The starting design was a nanobody of 119 residues directed at a fluoroacetyl-CoA-specific thioesterase-like domain-containing protein from Thermofilaceae. All structures and binding effects described here were computed, and would need confirmation by experiment. Residues are numbered sequentially along each chain, not by an antibody scheme.

Target sequence: MSQGETFSRLYTVSREHIAKHVSLEGTGILSTPSMIAFMEEASRIFLDGKLPESQTTVGVHIDVYHVAPALLGSQVEIRGRVLRDTGKRVVLWLEAWCGETLIGYAVHERAVIDKKEYASRIISMIATKMGG

Starting nanobody: QVKLQESGGGLVQPGGSLRLSCASSVPVRDLPLLGWYRQAPGKQRELVAGIGRSGFTFYADSVKGRFTISRDDAKNTVFLQMNSLTTEDTAVYYCNAFRFAYRGFGDYWGQGTQVTVSS

The binder lay against a face made largely of target strands. Its Leu33 in CDR1 and Phe56 and Phe58 in CDR2 together covered a patch that included the target's Leu83, Trp93, Tyr105 and Val107. From CDR3, Phe98 and Phe100 also met Trp93. Two salt bridges joined the binder's Glu46 and Asp107 to the target's Arg84 and Arg81, respectively. Each variant was made from the best design so far, called the baseline, and compared with it.

## Variant 1: positions 58 and 101

For the binder carrying tyrosine in place of Phe58 and serine in place of Ala101, the predicted association with the target was on par with the baseline. Phe58 had rested on the target's Leu83 and Val107, whereas the tyrosine rested on Val91, exchanging one hydrophobic contact area for another. Ser101 kept the hydrogen bond to the target's Arg79, which used the backbone and so needed no particular side chain. Neither substitution was kept.

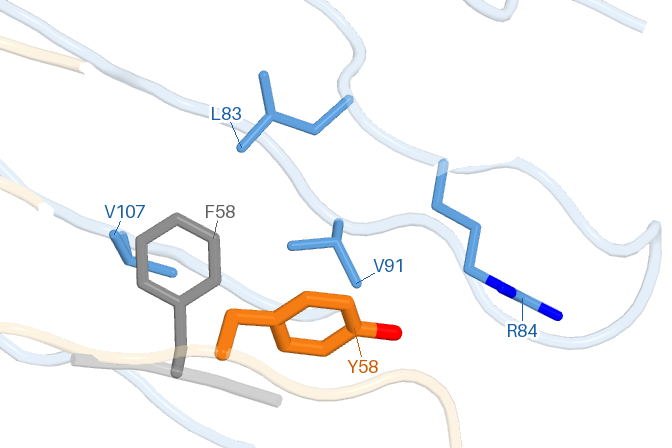
Tyrosine (new side chain, orange) in place of Phe58 (old, gray), with the target's Leu83, Arg84, Val91 and Val107 in blue. Here and below, any dashes link polar atoms that lie close in one sampled model; the text follows the consensus of the predictions, so the two can differ.

## Variant 2: position 107

With glutamate in place of Asp107, the binder was expected to bind much more tightly. Both acids formed a salt bridge with the target's Arg81, but glutamate, longer by one methylene group, also packed against it. The pose shifted: the binder's Pro32 and Arg53 engaged the target's Tyr105, and its Ser54 hydrogen-bonded to Asp63, while its Phe56 left Trp93 and Val107. The extra reach probably let the binder settle better without giving up the charge pair. This variant became the baseline.

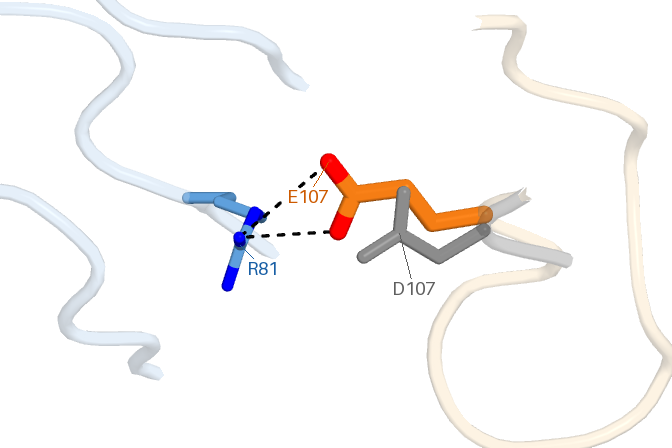
Glutamate in place of Asp107 beside the target's Arg81, with the old binder laid onto the new pose.

## Variant 3: position 56

In the variant with glutamine in place of Phe56, the modelled hold on the target was weaker. The ring had lain against the target's His61 and Asp63; glutamine lay against Asp63, Tyr65 and Tyr105. Meanwhile the binder's Pro32 lost contact with the target's Trp93 and Tyr105, and its Arg53 lost the hydrogen bond to Tyr105. A flexible amide was apparently a poor replacement for a broad, flat ring. Phe56 stayed.

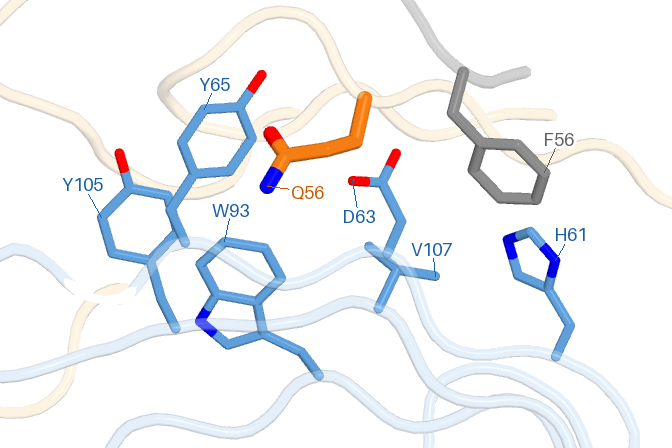
Glutamine in place of Phe56, with the target's His61, Asp63, Tyr65, Trp93, Tyr105 and Val107.

## Variant 4: position 54

The predicted effect of glutamine in place of Ser54 was a reduction in binding. Serine had hydrogen-bonded to the target's Asp63 and nestled against Tyr65, but glutamine only grazed Tyr105. The pose moved, and the binder's Pro32 again lost its aromatic partners. This spot in CDR2 seemed to suit a short hydrogen-bond donor, and serine was retained.

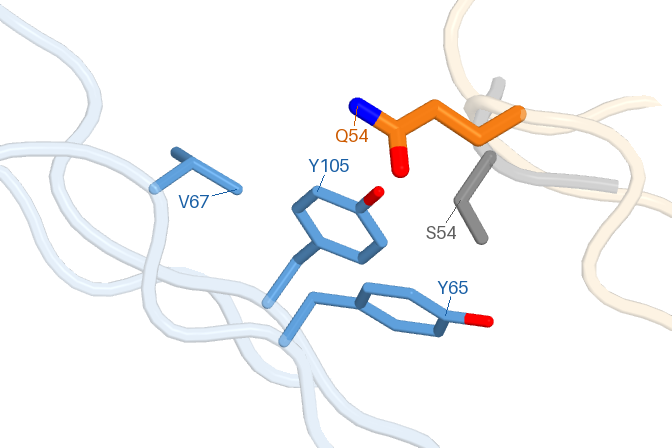
Glutamine in place of Ser54 near the target's Tyr65, Val67 and Tyr105, with the old binder laid onto the new pose.

## Variant 5: positions 53 and 103

Our model estimated that lysine in place of Arg53, with phenylalanine in place of Arg103, greatly diminished binding. Lys53 kept the positive charge, but traded a hydrogen bond to the target's Tyr105 for packing on Tyr65. Arg103 had merely brushed the target's Arg79, while Phe103 set a nonpolar ring against the acidic Glu100. Either change could have been costly, and both were discarded.

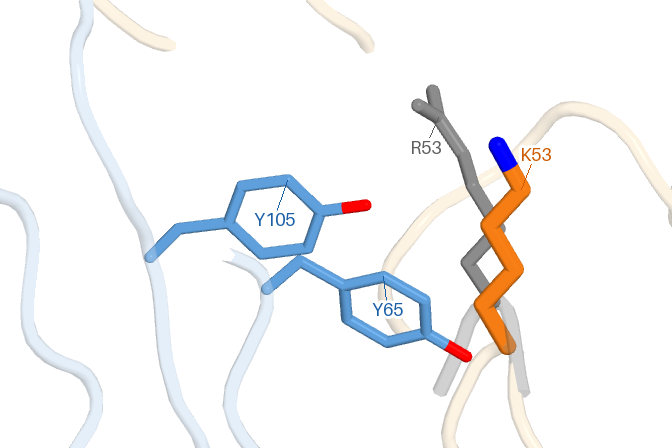
Lysine in place of Arg53, with the target's Tyr65 and Tyr105.

## Variant 6: positions 33 and 58

For the binder carrying methionine in place of Leu33 and tyrosine in place of Phe58, association was predicted to be strongly disfavored. Leucine had covered the target's Trp93 and Val107, whereas methionine reached only Leu83. Tyr58 kept the target's Val91 and added Arg84, but gave up Leu83 and Val107. Its earlier tolerance cast some suspicion on methionine, although that comparison involved a different pose and partner substitution. The baseline stood.

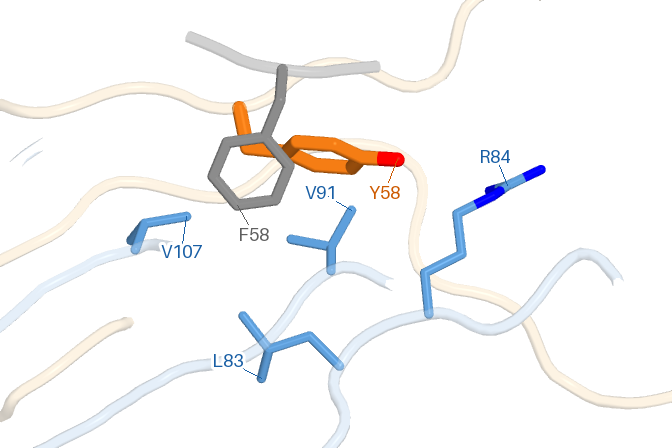
Tyrosine in place of Phe58, with the target's Leu83, Arg84, Val91 and Val107.

## Variant 7: positions 32 and 56

With isoleucine in place of Pro32 and leucine in place of Phe56, the binder was expected to bind far less tightly. Proline had packed against the target's Trp93 and Tyr105, and phenylalanine against His61 and Asp63. The variant could not be placed reliably on the target, so no new contacts could explain the result. Both replacements were hydrophobic, suggesting that this property alone was insufficient. Neither was adopted.

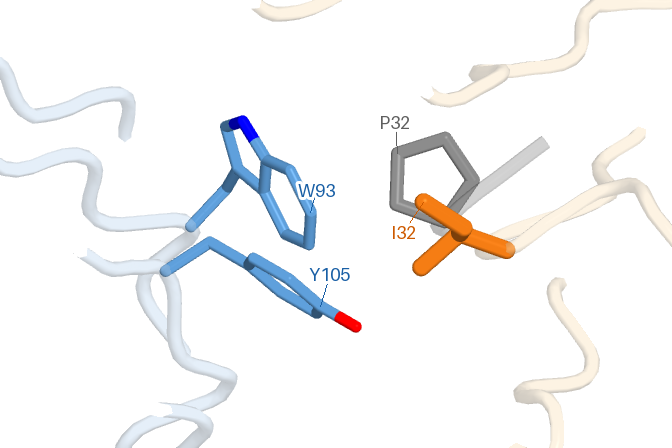
Isoleucine in place of Pro32, with the target's Trp93 and Tyr105.

## Variant 8: positions 102, 104 and 105

In the variant with arginine in place of both Tyr102 and Gly104, and leucine in place of Phe105, the computed hold on the target was stronger. Arg102 turned simple packing against the target's Glu100 into a salt bridge. Backbone hydrogen bonds from binder positions 101, 102 and 104 to the target's Arg79 disappeared, and Arg104 made only glancing contact. Leu105 touched just Trp93, where phenylalanine had spread from the target's Thr6 to Glu95. Better charge pairing may have outweighed these losses, but no substitution was tested alone. All three entered the baseline.

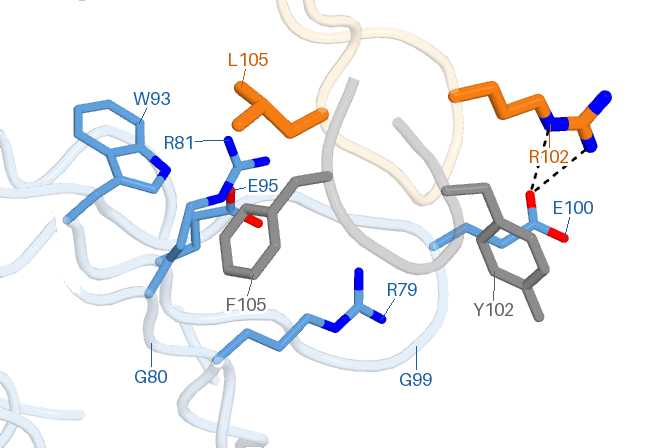
Leucine in place of Phe105 and arginine in place of Tyr102, with target residues including Arg79, Trp93, Glu95 and Glu100.

## Variant 9: positions 102, 103 and 105

The modelled effect of histidine in place of Arg102, valine in place of Arg103 and methionine in place of Leu105 was a large reduction in binding. Both arginines had formed salt bridges with the target's Glu100. Histidine still packed there and made a backbone hydrogen bond to Arg79, but valine scarcely reached the target. Methionine extended beyond Trp93 to the target's Arg79, Gly80 and Arg81. That wider contact probably could not offset the lost charge pairs, and the baseline was unchanged.

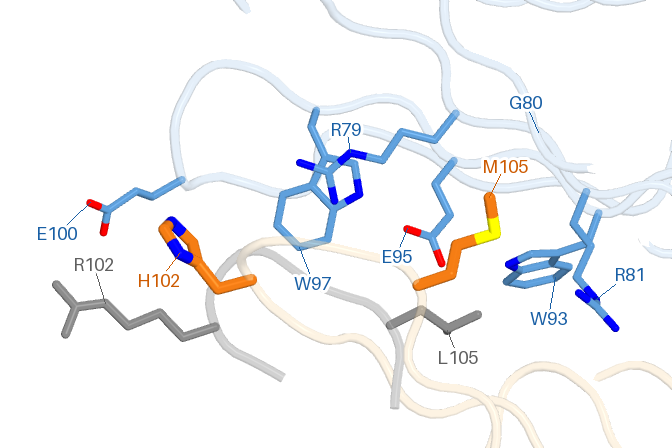
Methionine in place of Leu105 and histidine in place of Arg102, with target residues including Arg79, Arg81, Trp93 and Glu100.

## Variant 10: position 32

Our model estimated that arginine in place of Pro32 sharply diminished binding. Proline had lain against both Trp93 and Tyr105 of the target. Arginine kept only Tyr105 and hydrogen-bonded to it, while the binder's Arg53 lost its own bond to that residue. A compact, rigid ring likely fitted this aromatic surface better than a long, charged chain. Proline remained.

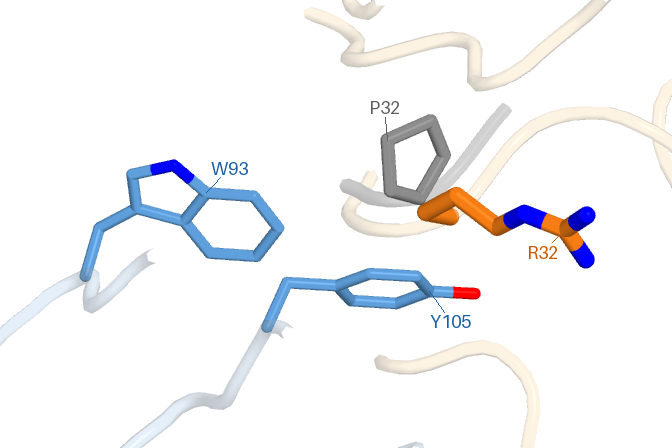
Arginine in place of Pro32, with the target's Trp93 and Tyr105.

## Variant 11: positions 52 and 100

For the binder carrying serine in place of Gly52 and tyrosine in place of Phe100, the predicted association was favored over the baseline. Glycine had made no steady contact, whereas serine hydrogen-bonded to the target's Asp63 and packed against Val107. Tyr100 kept the target's Leu102 and Tyr105, but moved from Trp93, Glu95 and Trp97 toward Val67. Both the added hydrogen bond and the relocated ring could have helped, and the pair was carried forward.

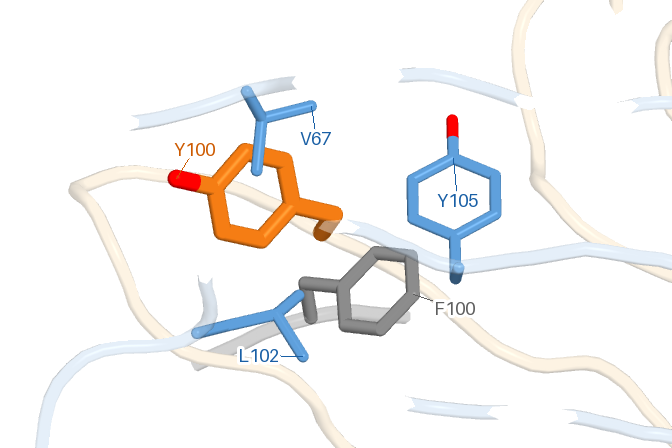
Tyrosine in place of Phe100 near the target's Val67, Leu102 and Tyr105, with the old binder laid onto the new pose.

## Variant 12: positions 56, 98 and 107

With arginine in place of Phe56, tryptophan in place of Phe98 and lysine in place of Glu107, the binder was expected to bind much less tightly. Lys107 replaced the salt bridge to the target's Arg81 with two neighboring positive charges. Arg56 bonded to the target's His61 and Glu109, but left Val107 and approached the positive Arg89. Trp98 packed on the target's Trp93 as phenylalanine had. Repulsion was a plausible cause of the decline, and all three were dropped.

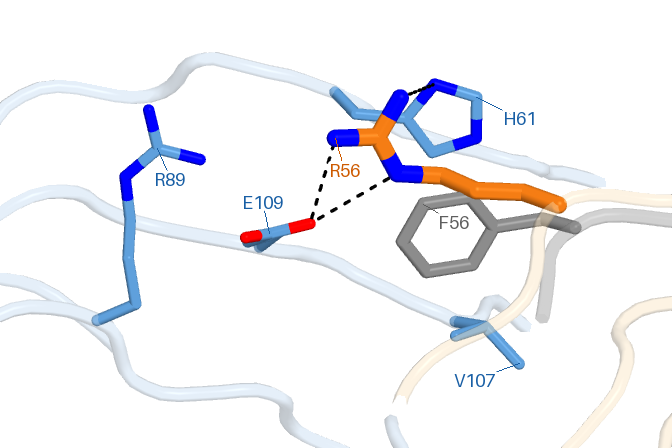
Arginine in place of Phe56, with the target's His61, Arg89, Val107 and Glu109.

## Variant 13: position 32

In the variant with methionine in place of Pro32, the predicted hold on the target was weaker. Methionine touched the same target residues, Trp93 and Tyr105, so local contacts did not explain the difference. Elsewhere, the binder's Leu33, Phe56 and Tyr100 each lost a contact. Proline restricts the backbone and may have held CDR1 in a useful shape, which would fit all the replacements tried here. It was kept.

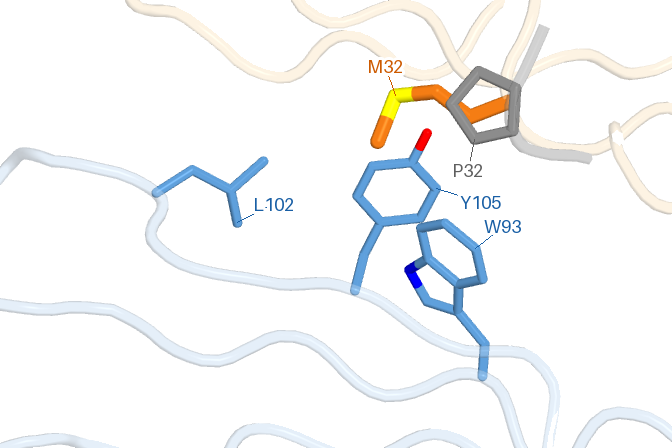
Methionine in place of Pro32, with the target's Trp93, Leu102 and Tyr105.

## Variant 14: positions 56, 98 and 105

The computed effect of threonine in place of Phe56, valine in place of Phe98 and asparagine in place of Leu105 was a large reduction in binding. Thr56 hydrogen-bonded to the target's Asp63, but abandoned His61, Val107 and Glu109. Val98 hardly reached the target's Trp93, on which phenylalanine had packed, and Asn105 lost leucine's contacts with Trp93, Glu95 and Leu102. Together, the smaller or more polar side chains probably buried too little nonpolar surface. None was retained.

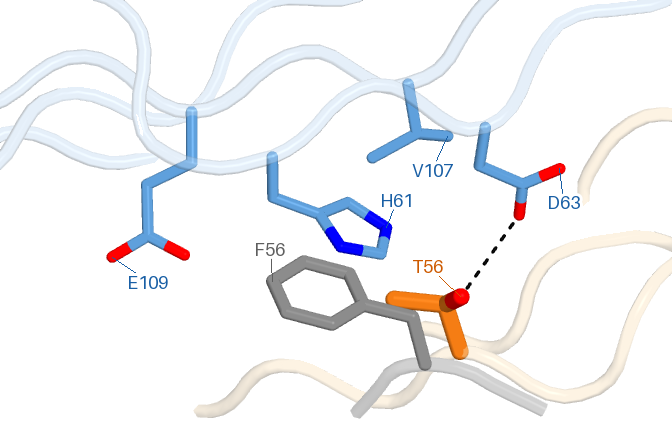
Threonine in place of Phe56, with the target's His61, Asp63, Val107 and Glu109.

## Variant 15: positions 53 and 100

Our model estimated that asparagine in place of Arg53, with phenylalanine in place of Tyr100, diminished binding. Asparagine preserved both the packing on the target's Tyr65 and the hydrogen bond to Tyr105. Phe100 left the target's Val67 and returned to Trp93, Glu95 and Trp97, while the binder's Ser52 lost Val107. This hinted that tyrosine mattered, although the loss of arginine's charge could also have contributed. The baseline was kept.

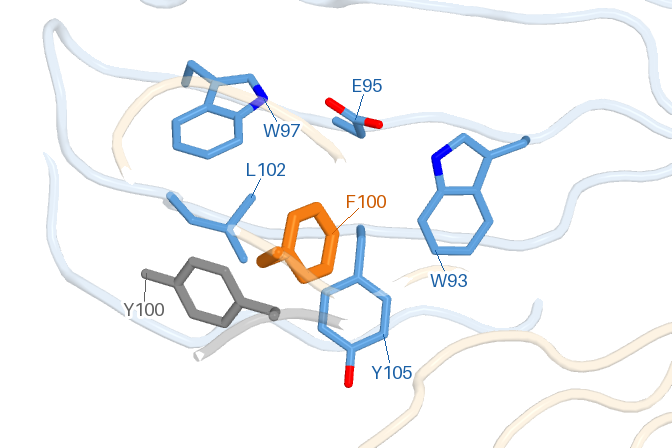
Phenylalanine in place of Tyr100 near the target's Trp93, Glu95, Trp97, Leu102 and Tyr105, with the old binder laid onto the new pose.

## Variant 16: positions 33, 58 and 100

For the binder carrying phenylalanine in place of both Leu33 and Tyr100, and tryptophan in place of Phe58, the modelled association was strongly disfavored. Phe33 added the target's Val107 to leucine's partners, Leu83 and Trp93. Trp58 lost the target's Leu83 but hydrogen-bonded to Glu109, and Phe100 again left Val67. The pose shifted, and the binder's Ser52 and Phe56 both lost Val107, suggesting that the larger rings had crowded their neighbors. These substitutions were set aside.

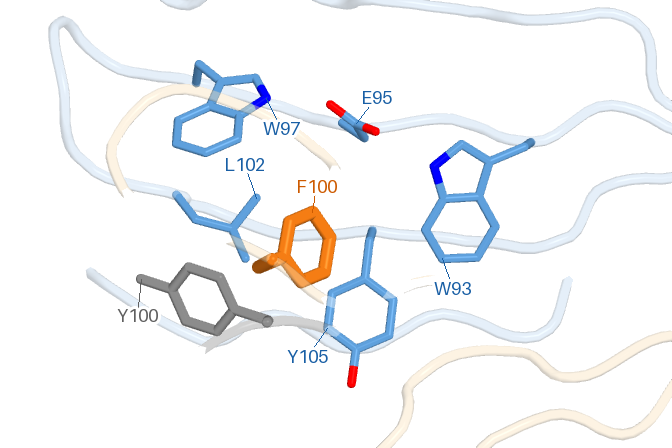
Phenylalanine in place of Tyr100 beside the target's Trp93, Glu95, Trp97, Leu102 and Tyr105, with the old binder laid onto the new pose.

## The resulting design

The best design overall was variant 11, which carried Ser52, Tyr100, Arg102, Arg104, Leu105 and Glu107. It was predicted to bind far better than the starting nanobody, and its interface was modelled with confidence.

Final nanobody: QVKLQESGGGLVQPGGSLRLSCASSVPVRDLPLLGWYRQAPGKQRELVAGISRSGFTFYADSVKGRFTISRDDAKNTVFLQMNSLTTEDTAVYYCNAFRYARRRLGEYWGQGTQVTVSS

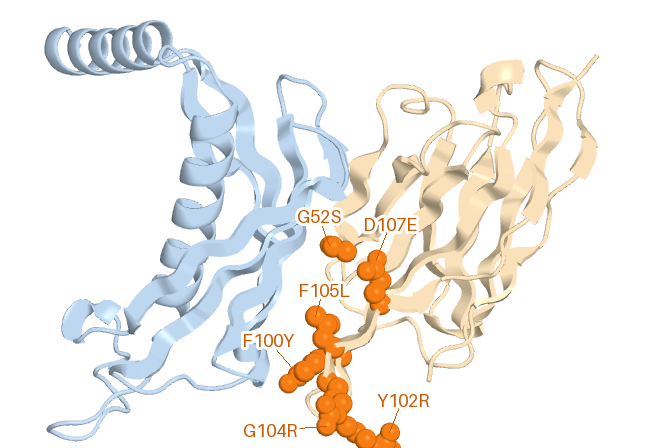
The final complex, with the target in pale blue, the binder in pale orange and side chains that differ from the start as orange spheres.

## What the predictions favored

The predictions favored close nonpolar coverage of the target's Leu83, Trp93, Leu102 and Tyr105. On the binder, this came from a rigid proline at 32, leucines at 33 and 105, phenylalanines at 58 and 98, and tyrosine at 100, while Phe56 covered the target's His61 and Val107. Single substitutions supported Pro32 and Phe56; the other preferences rested on combined changes.

Around this patch, the predictions favored serines at binder positions 52 and 54 to bond with the target's Asp63, and arginine at 53 against Tyr65 and Tyr105. The clearest single gain came from glutamate at 107, opposite the target's Arg81. Arginines at binder positions 102 and 103 also appeared useful near the target's Glu100, though their salt bridges were not steady features of the final interface.

The predictions argued against long, flexible side chains at binder positions 32 and 54, and against removing the ring at 56. Less certainly, they disfavored positive charge facing the target's Arg81 or Arg89, shrinking the side chains that covered Trp93 all together, and enlarging binder positions 33 and 58 at once.